Interviewer: A tryptophan sits amid the helices of this site on a putative NTP binding protein containing a STAS domain. The target sequence is: MSAGKKKSAQNSVLTLGGELTIYTVTETLSRLRAYLKEHDSCELDLAGVTEIDSAGLQLLLWTRRTAAEQGARFHLAARSDAVAEVLAILQLEPVFDDGSATRAVEDPA

The starting antibody Fv is: VH: QVQLQQSGPRLVRPSQTLSLTCAISGDSISNIGSTWSWIRQSPSRGLEWLGRTYYVVFWVNDYAVSVKSRITVNPDTSRNQFTLQLNSVTPEDTALYYCARTYWDESSNSREGFGYWGQGTLVTVSS VL: QSALTQPASVSGSPGQSITISCTGTSSTNLNRGIVNWYQQHPDKAPKVLLYEVSKRPSGVSSRFSGSKSGNTASLTISGLQAEDQADYHCSSPTNTYEVVFGGGTKLTVL

Here is the predicted structure of the unmutated complex.
């Protein structure tokens, strides 16, 4: 059995579930900071997120910023209906959406 | 235009706390994308980043491992300034201290370096 | 702090091109293209010359250019002028949420 790495693919994706809100932001930040120390790219699975508020959204923006500052890629691999609704209402899908050829043209350079 | 103005004592005795202030104009200390750092410079160690503070949904601090046990960087939103506190100083903490800002432009994903610096404060640690 | 290594000094004559190197380790993000260059004249604060390897802020001469190969970044100053005599520093962030600077390079214009 793999000691410390159960199927290497799981180590490249961070799964967050439940509330992504002001009530959980400190714990979630701790997880995100530990994850970014250990990985060359940031891939988040938010399919299990049942609730997100402005604090949760700012934490996602922080994660994207921090990955960019370290030269790491950022990818939102999946999103729940709760997350998708907030992104749509705030017109932030282009900031987090990479499910199209736009990943190849994200910067003119 | 962003400007950073430093103040604080220039002479500190060993074992005391070094305390400096950086006042910000032309930007808000809580501006998303702005990060506020303290950096010092000495002939023996060159430029040395000490720590930073910045706002997301709450204030985040990062500190250099070499000073992490002794340093605090505090924002003051009402005065639009941030402070450095370095406890238990020794003569090895004698240096020219700078505050500085980096900026990340979310829309263009531009990761600018330290584009704005304070004027510098030479702090001498001596009995 | 030797996580970024620069030559201690370089020299050149007016009109020449010179190159200053900055070599990182696995602990820095230089190889990911996050490296910045600063110019510092005596008794003055550093001034950013380049960020993200080769991007110039407004007001920085096109005589300053940057490149990267693997873990080594290079600052090239073409058409060397007397006012280019200064200290030059590179910097890069780490995965541990720190920033490191190189030891600095003193450029002498002969």
């Amino acid at each position: 059995m793999s000691a410390g790495k159960k199927k290497s693919a799981q180590n490249s994706v961070l799964t967050l579930g439940g509330e992504l809100t002001i009530y959980t932001v400190t714990e979630t930040l701790s997880r995100l900071r530990a994850y970014l120390k250990e990985h060359d790219s940031c891939e988040l699975d938010l399919a299990g997120v049942t609730e997100i508020d402005s604090a949760g959204l700012q934490l996602l923006l922080w994660t994207r910023r921090t990955a960019a500052e370290q030269g790491a890629r950022f990818h939102l691999a999946a999103r729940s209906d709760a997350v998708a609704e907030v992104l749509a209402i705030l017109q932030l899908e282009p900031v987090f959406d990479d499910g199209s050829a736009t990943r190849a043209v994200e910067d003119p350079a | 235009q962003v400007q950073l103005q430093q103040s604080g004592p220039r002479l500190v005795r060993p074992s005391q706390t070094l305390s400096l202030t950086c006042a910000i104009s032309g930007d808000s200390i809580s501006n998303i994308g702005s990060t506020w750092s303290w950096i010092r410079q000495s002939p023996s160690r060159g430029l040395e980043w000490l720590g930073r503070t910045y706002y997301v949904v709450f204030w985040v601090n990062d500190y250099a491992v070499s000073v992490k046990s002794r340093i605090t960087v505090n924002p003051d939103t009402s005065r639009n300034q941030f402070t450095l506190q370095l406890n238990s100083v020794t003569p090895e903490d004698t240096a020219l201290y700078y505050c500085a800002r980096t900026y990340w432009d979310e829309s263009s994903n531009s990761r600018e370096g330290f584009g704005y610096w304070g004027q510098g404060t030479l702090v001498t640690v001596s009995s | 702090q030797s996580a970024l290594t620069q030559p201690a000094s370089v020299s050149g004559s007016p009109g020449q091109s010179i190159t200053i190197s900055c070599t990182g380790t696995s602990s820095t993000n230089l190889n990911r293209g996050i490296v910045n260059w600063y110019q510092q004249h005596p008794d003055k604060a550093p001034k950013v010359l380049l960020y993200e390897v080769s991007k110039r802020p407004s007001g920085v001469s096109s005589r300053f250019s940057g490149s990267k190969s693997g873990n080594t970044a290079s600052l090239t100053i073409s058409g060397l002028q007397a006012e280019d005599q200064a200290d030059y520093h590179c910097s890069s962030p780490t995965n541990t949420y720190e920033v490191v600077f190189g030891g600095g390079t003193k450029l002498t214009v002969l």

How does it meet that tryptophan?

Designer: Numbering sequentially along each chain, VH Tyr54 hydrogen-bonds to target Trp62, and VH Val56 rests against it. All structures and binding effects here are predictions, so experiments might show otherwise.

Interviewer: VL Arg32 forms a salt bridge with target Asp40, bonds to the Gln70 backbone and touches Gly71. Is R32T harmful or helpful?

Designer: Harmful, the predictions say. No reliable pose emerges, but threonine presumably lacks the reach and charge for that bridge.

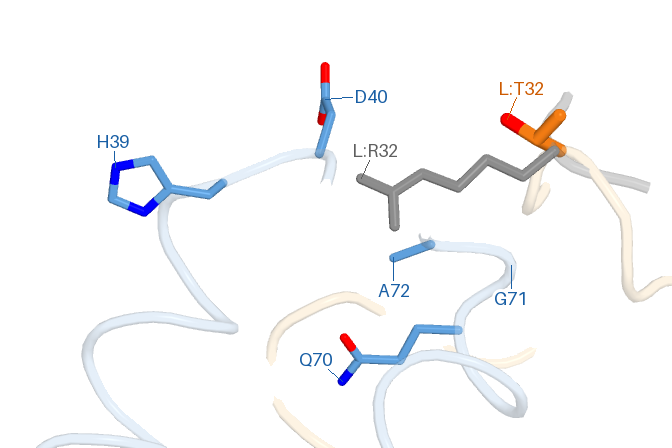
VL R32T overlaid on the earlier pose, with the old side chain gray, the new one orange, and target Asp40, Gln70 and Gly71 blue. Only one of the repeated predictions is pictured each time, with dashes for its possible hydrogen bonds; the discussion ignores those that don't recur across predictions.

Interviewer: VH Ile32 has no consistent target contact. Verdict on I32F?

Designer: Predicted beneficial, making this mutant the running best. Phenylalanine lies against target Leu61 and Arg65, apparently reaching surface that isoleucine misses.

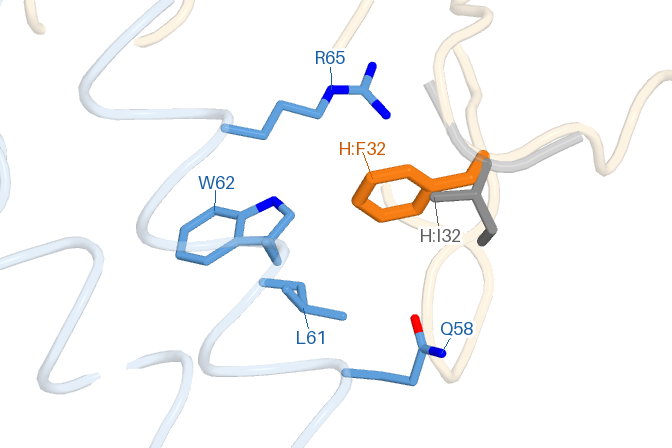
VH I32F beside target Leu61, Trp62 and Arg65.

Interviewer: If VH Y54W replaces the tyrosine bonded to target Trp62, is the binder stronger or weaker?

Designer: Weaker, as modelled. Tryptophan contacts target Trp62 and Arg65, while the VH Gly33 backbone bonds to Arg65 and VL Tyr97 meets target Thr66. These gains seemingly cannot replace the tyrosine's hydrogen bond.

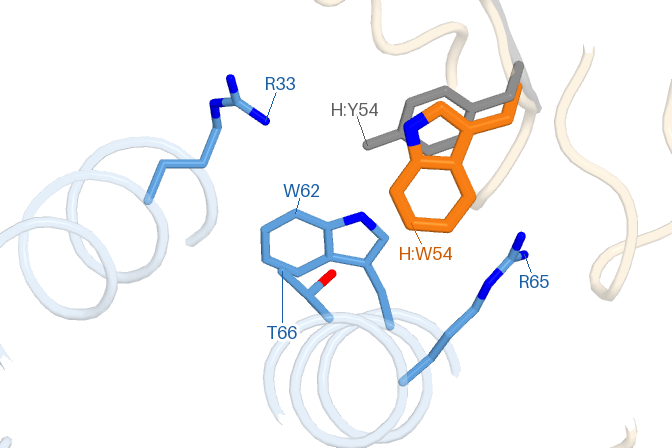
VH Y54W beside target Trp62, Arg65 and Thr66.

Interviewer: Consider VH F32V, replacing the ring against target Leu61 and Arg65. Does it raise, lower or preserve binding?

Designer: It lowers predicted binding. Valine, probably too short, makes no lasting contact. The pose shifts, and VH Glu106 loses its salt bridge to target Arg64.

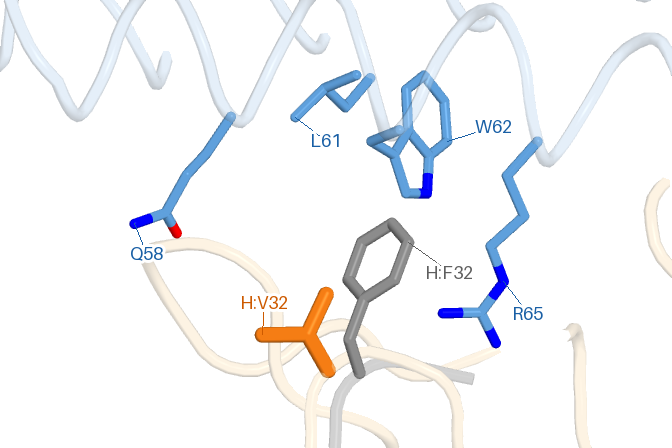
VH F32V beside target Leu61 and Arg65.

Interviewer: VH Y54F and VL R32T alter the partners of target Trp62 and Asp40. Should I expect binding to stay intact or change?

Designer: Expect a change for the worse. Both replacements only graze the target, and VL Asn29 and Ile34 lose hold of target Gln70 and Gly71. The missing polar bonds may both contribute.

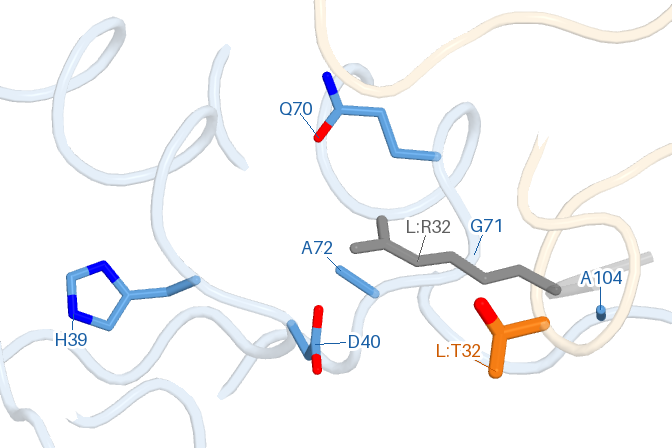
VL R32T beside target Asp40, Gln70 and Gly71.

Interviewer: VH Val57 nestles against target Ala55 and Gln58, while VH Ser107 has no regular partner. Is V57A with S107D harmful or helpful?

Designer: Very harmful, by prediction. Without a dependable pose, contacts cannot say whether the smaller side chain or the added charge is responsible.

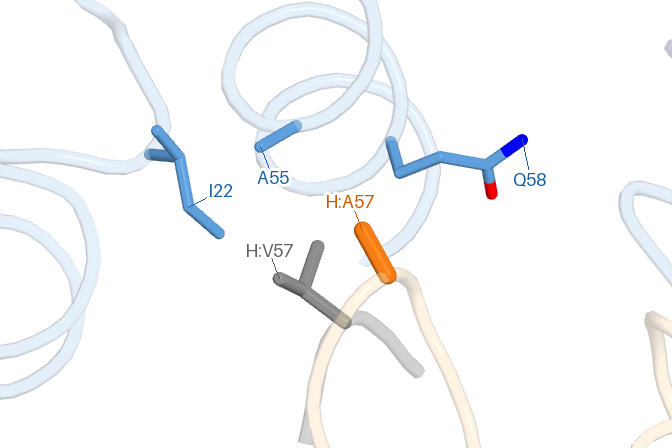
VH V57A beside target Ile22, Ala55 and Gln58.

Interviewer: VH Trp104 covers target Arg65 and Ala68, and VL Asn95 brushes target Lys37 and Gln70. Verdict on W104D with N95E?

Designer: Severely detrimental in the predictions, with no trustworthy pose. Losing a broad aromatic surface could be costly, but the swaps cannot be separated.

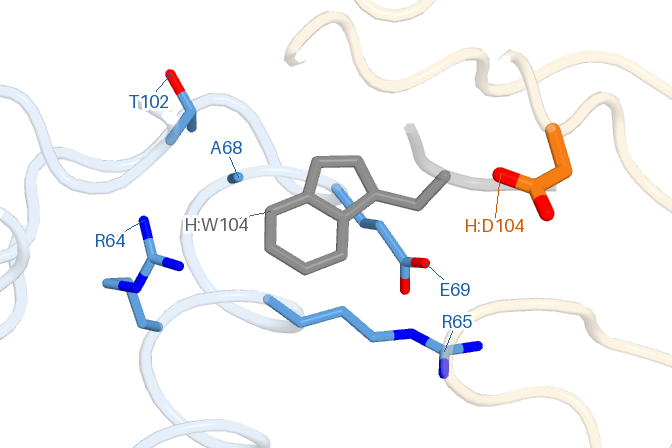
VH W104D overlaid on the earlier pose, beside target Arg65, Ala68 and Glu69.

Interviewer: VH Phe32 touches target Leu61 and Arg65, while VL Thr96 holds nothing steadily. With F32H and T96N, is the binder stronger or weaker?

Designer: Stronger, as computed, and both swaps enter the running best. Histidine has no stable contact, but VL Asn96 hydrogen-bonds to target Lys37. That bond may outweigh the lost packing, though neither swap appears alone.

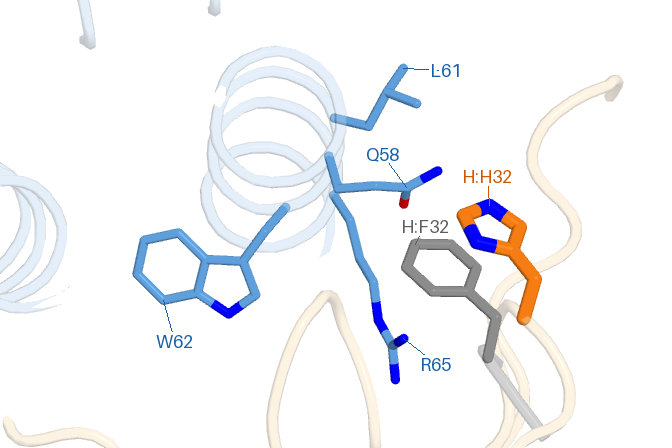
VH F32H beside target Gln58, Leu61 and Arg65.

Interviewer: Consider VH Y54V with VL N95P. The tyrosine bonds to target Trp62 and leans on it and Arg65; the asparagine skims target Lys37 and Gln70. Does binding rise, fall or hold?

Designer: It is predicted to fall. Proline keeps those faint contacts, but valine scarcely reaches target Arg65, and VH Thr35 loses its bond to that arginine. Removing tyrosine is a plausible cause, though proline could also strain its loop.

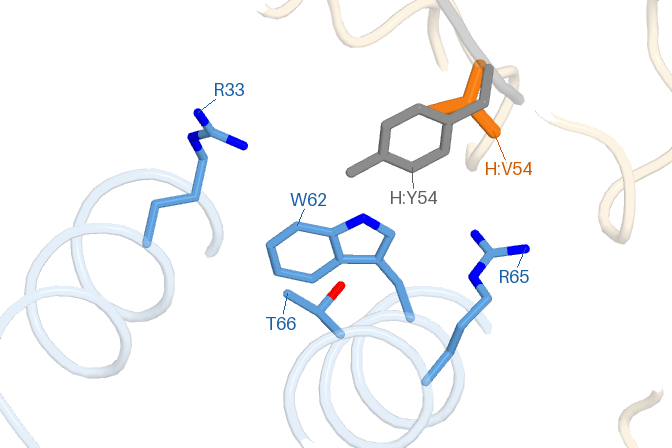
VH Y54V beside target Trp62 and Arg65.

Interviewer: VH Val60 lightly touches target Arg33 and Trp62. Should I expect V60Y to leave binding intact?

Designer: No, expect it to worsen. Tyrosine reaches target Leu29, but the pose moves, VH Thr35 and Tyr54 lose their hydrogen bonds, and VH Trp104 leaves target Ala68. The ring may be too bulky here.

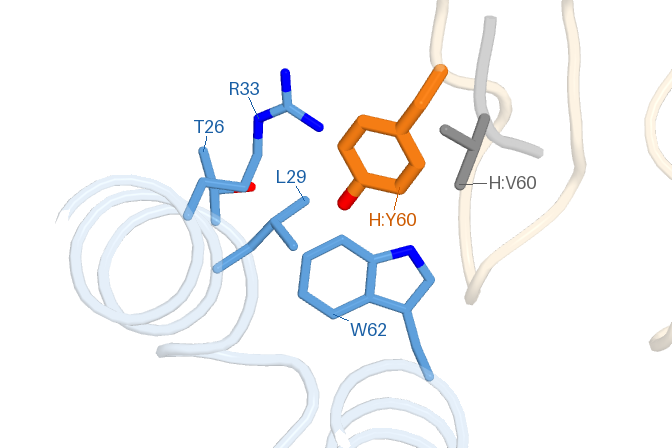
VH V60Y beside target Leu29, Arg33 and Trp62.

Interviewer: Pair that swap with VL N96M, replacing the asparagine bonded to target Lys37. Harmful or helpful?

Designer: Very harmful, as modelled. VH Tyr60 again meets target Leu29, and methionine merely rests on Lys37, although VL Asn95 gains a bond to that lysine's backbone. The drop exceeds that of V60Y alone, suggesting that VL Asn96's bond matters.

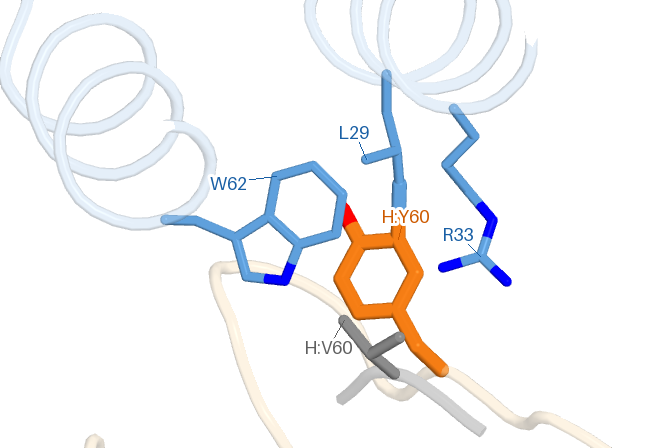
VH V60Y near target Leu29, Arg33 and Trp62.

Interviewer: VL Tyr97 lies along target Arg33 and bonds to its backbone. Verdict on Y97Q?

Designer: Predicted neutral, so tyrosine stays. Glutamine hydrogen-bonds to target Arg33 and Gln70 and touches Thr66, while VL Arg32 adds packing against target Asp40. These contacts perhaps compensate for the ring.

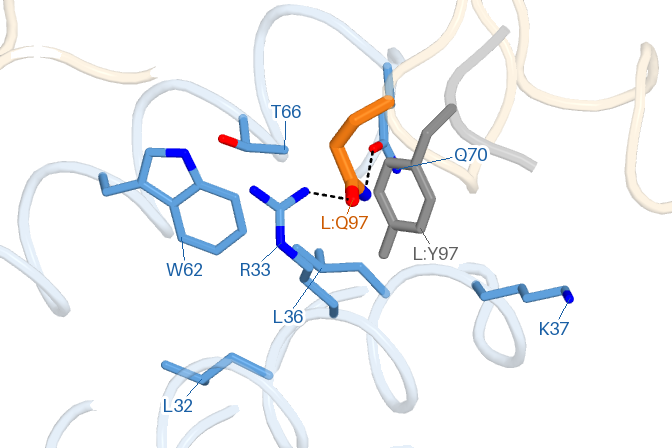
VL Y97Q beside target Arg33, Thr66 and Gln70.

Interviewer: VH Tyr54 engages target Trp62 and Arg65, and VH Asn109 just reaches target Ala68. Would Y54W with N109G bind more strongly or more weakly?

Designer: More weakly, by prediction. Glycine makes no persistent contact, and tryptophan again packs without bonding to target Trp62, the likely cost. The VH Gly33 backbone bond to target Arg65 reappears without rescuing it.

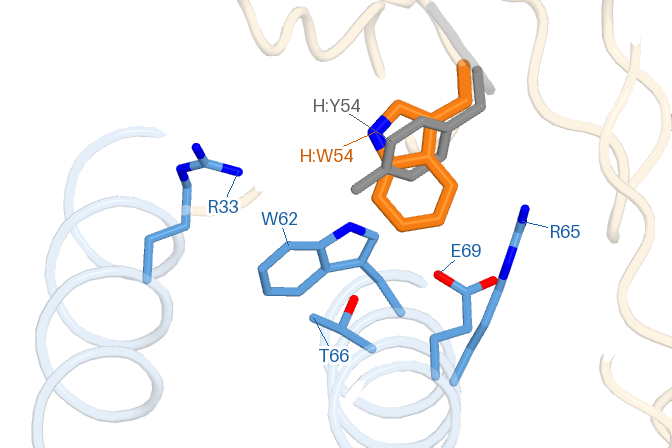
VH Y54W beside target Trp62, Arg65 and Glu69.

Interviewer: Consider VH D27M with VH V57L. The aspartate has no steady partner; the valine sits against target Ala55 and Gln58. Is binding raised, lowered or preserved?

Designer: Roughly preserved in the predictions, and neither swap is kept. Methionine finds no partner. Leucine contacts target Gln58 and Leu61 and bonds to Gln58 through its own backbone. VH Gly33 and Glu106 also gain contacts with target Arg65 and Arg64, respectively. It looks like an even trade.

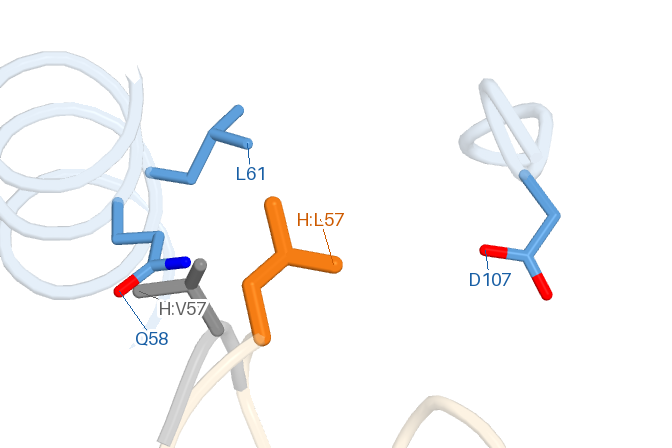
VH V57L, with the old binder overlaid on the new pose, beside target Gln58 and Leu61.

Interviewer: VH Asn61 has no lasting target contact. Should I expect N61Q to leave binding intact or change it?

Designer: Expect a change for the worse. Glutamine makes no lasting contact either. VL Ile34 loses target Gly71 while VH Gly33 bonds to target Arg65, but the contacts offer no clear explanation.

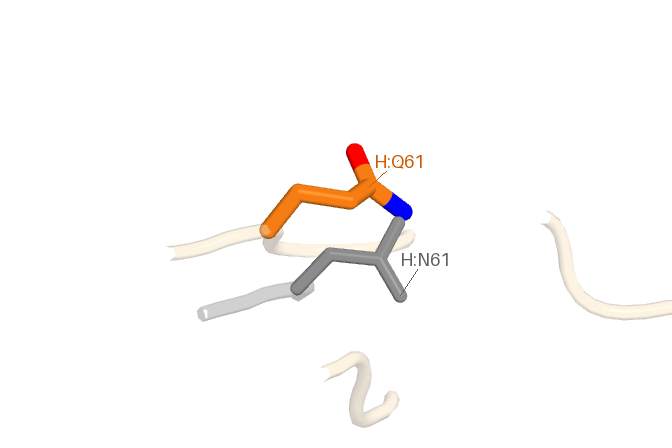
VH N61Q, with no target residue close enough to draw.

Interviewer: VH Gly33 grazes target Arg65, and VH Phe58 presses on target Val25 and Leu29. Is G33A with F58L harmful or helpful?

Designer: Very helpful, the predictions say, and this becomes the running best. Alanine has no stable contact, while leucine spans target Val25, Thr26 and Leu29. The pose shifts, bringing VH His32 against target Gln58 and bonding VH Asn109 to target Arg64. In exchange, VH Thr35 loses its bond to target Arg65, and VH Arg111 loses its bond to the target Ala68 backbone and nears the like-charged Arg65. A better overall fit seems likely, but neither swap can take sole credit.

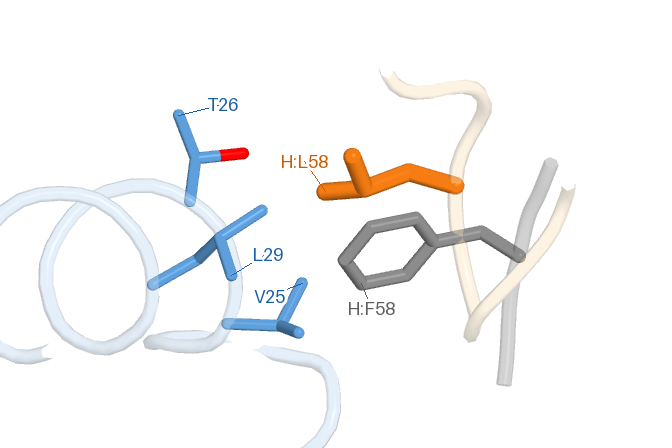
VH F58L beside target Val25, Thr26 and Leu29.

Interviewer: Which design ranks highest overall?

Designer: That mutant, predicted to be far better than the start. It carries VH I32H, G33A and F58L, plus VL T96N: VH: QVQLQQSGPRLVRPSQTLSLTCAISGDSISNHASTWSWIRQSPSRGLEWLGRTYYVVLWVNDYAVSVKSRITVNPDTSRNQFTLQLNSVTPEDTALYYCARTYWDESSNSREGFGYWGQGTLVTVSS VL: QSALTQPASVSGSPGQSITISCTGTSSTNLNRGIVNWYQQHPDKAPKVLLYEVSKRPSGVSSRFSGSKSGNTASLTISGLQAEDQADYHCSSPTNNYEVVFGGGTKLTVL

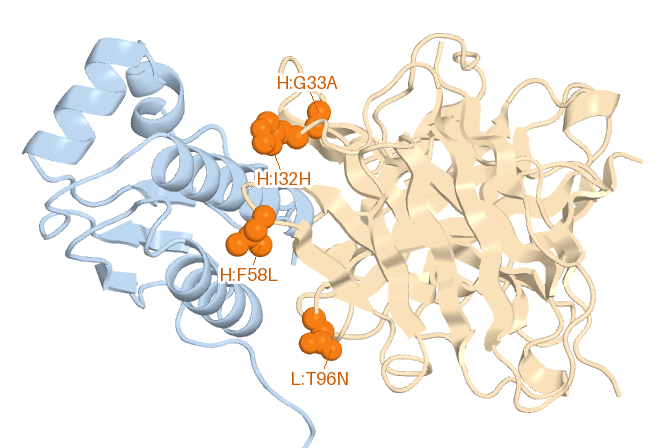
The whole final complex, with the target pale blue, the binder pale orange and side chains that differ from the start as orange spheres.

Interviewer: What does this target want from a binder?

Designer: The predictions favor tyrosine at VH 54 to bond with target Trp62, aliphatic side chains at VH 57 and 58 against the helices, and probably a broad aromatic at VH 104 over target Arg65 and Ala68. Around these, they favor arginine at VL 32 for target Asp40 and asparagine at VL 96 for target Lys37. VL 97 accepts tyrosine or glutamine, and VH 32 seems to prefer a ring to a branched side chain. They disfavor replacing VH Tyr54, shortening VL Arg32 to threonine, or enlarging VH Val60 to tyrosine or VH Asn61 to glutamine.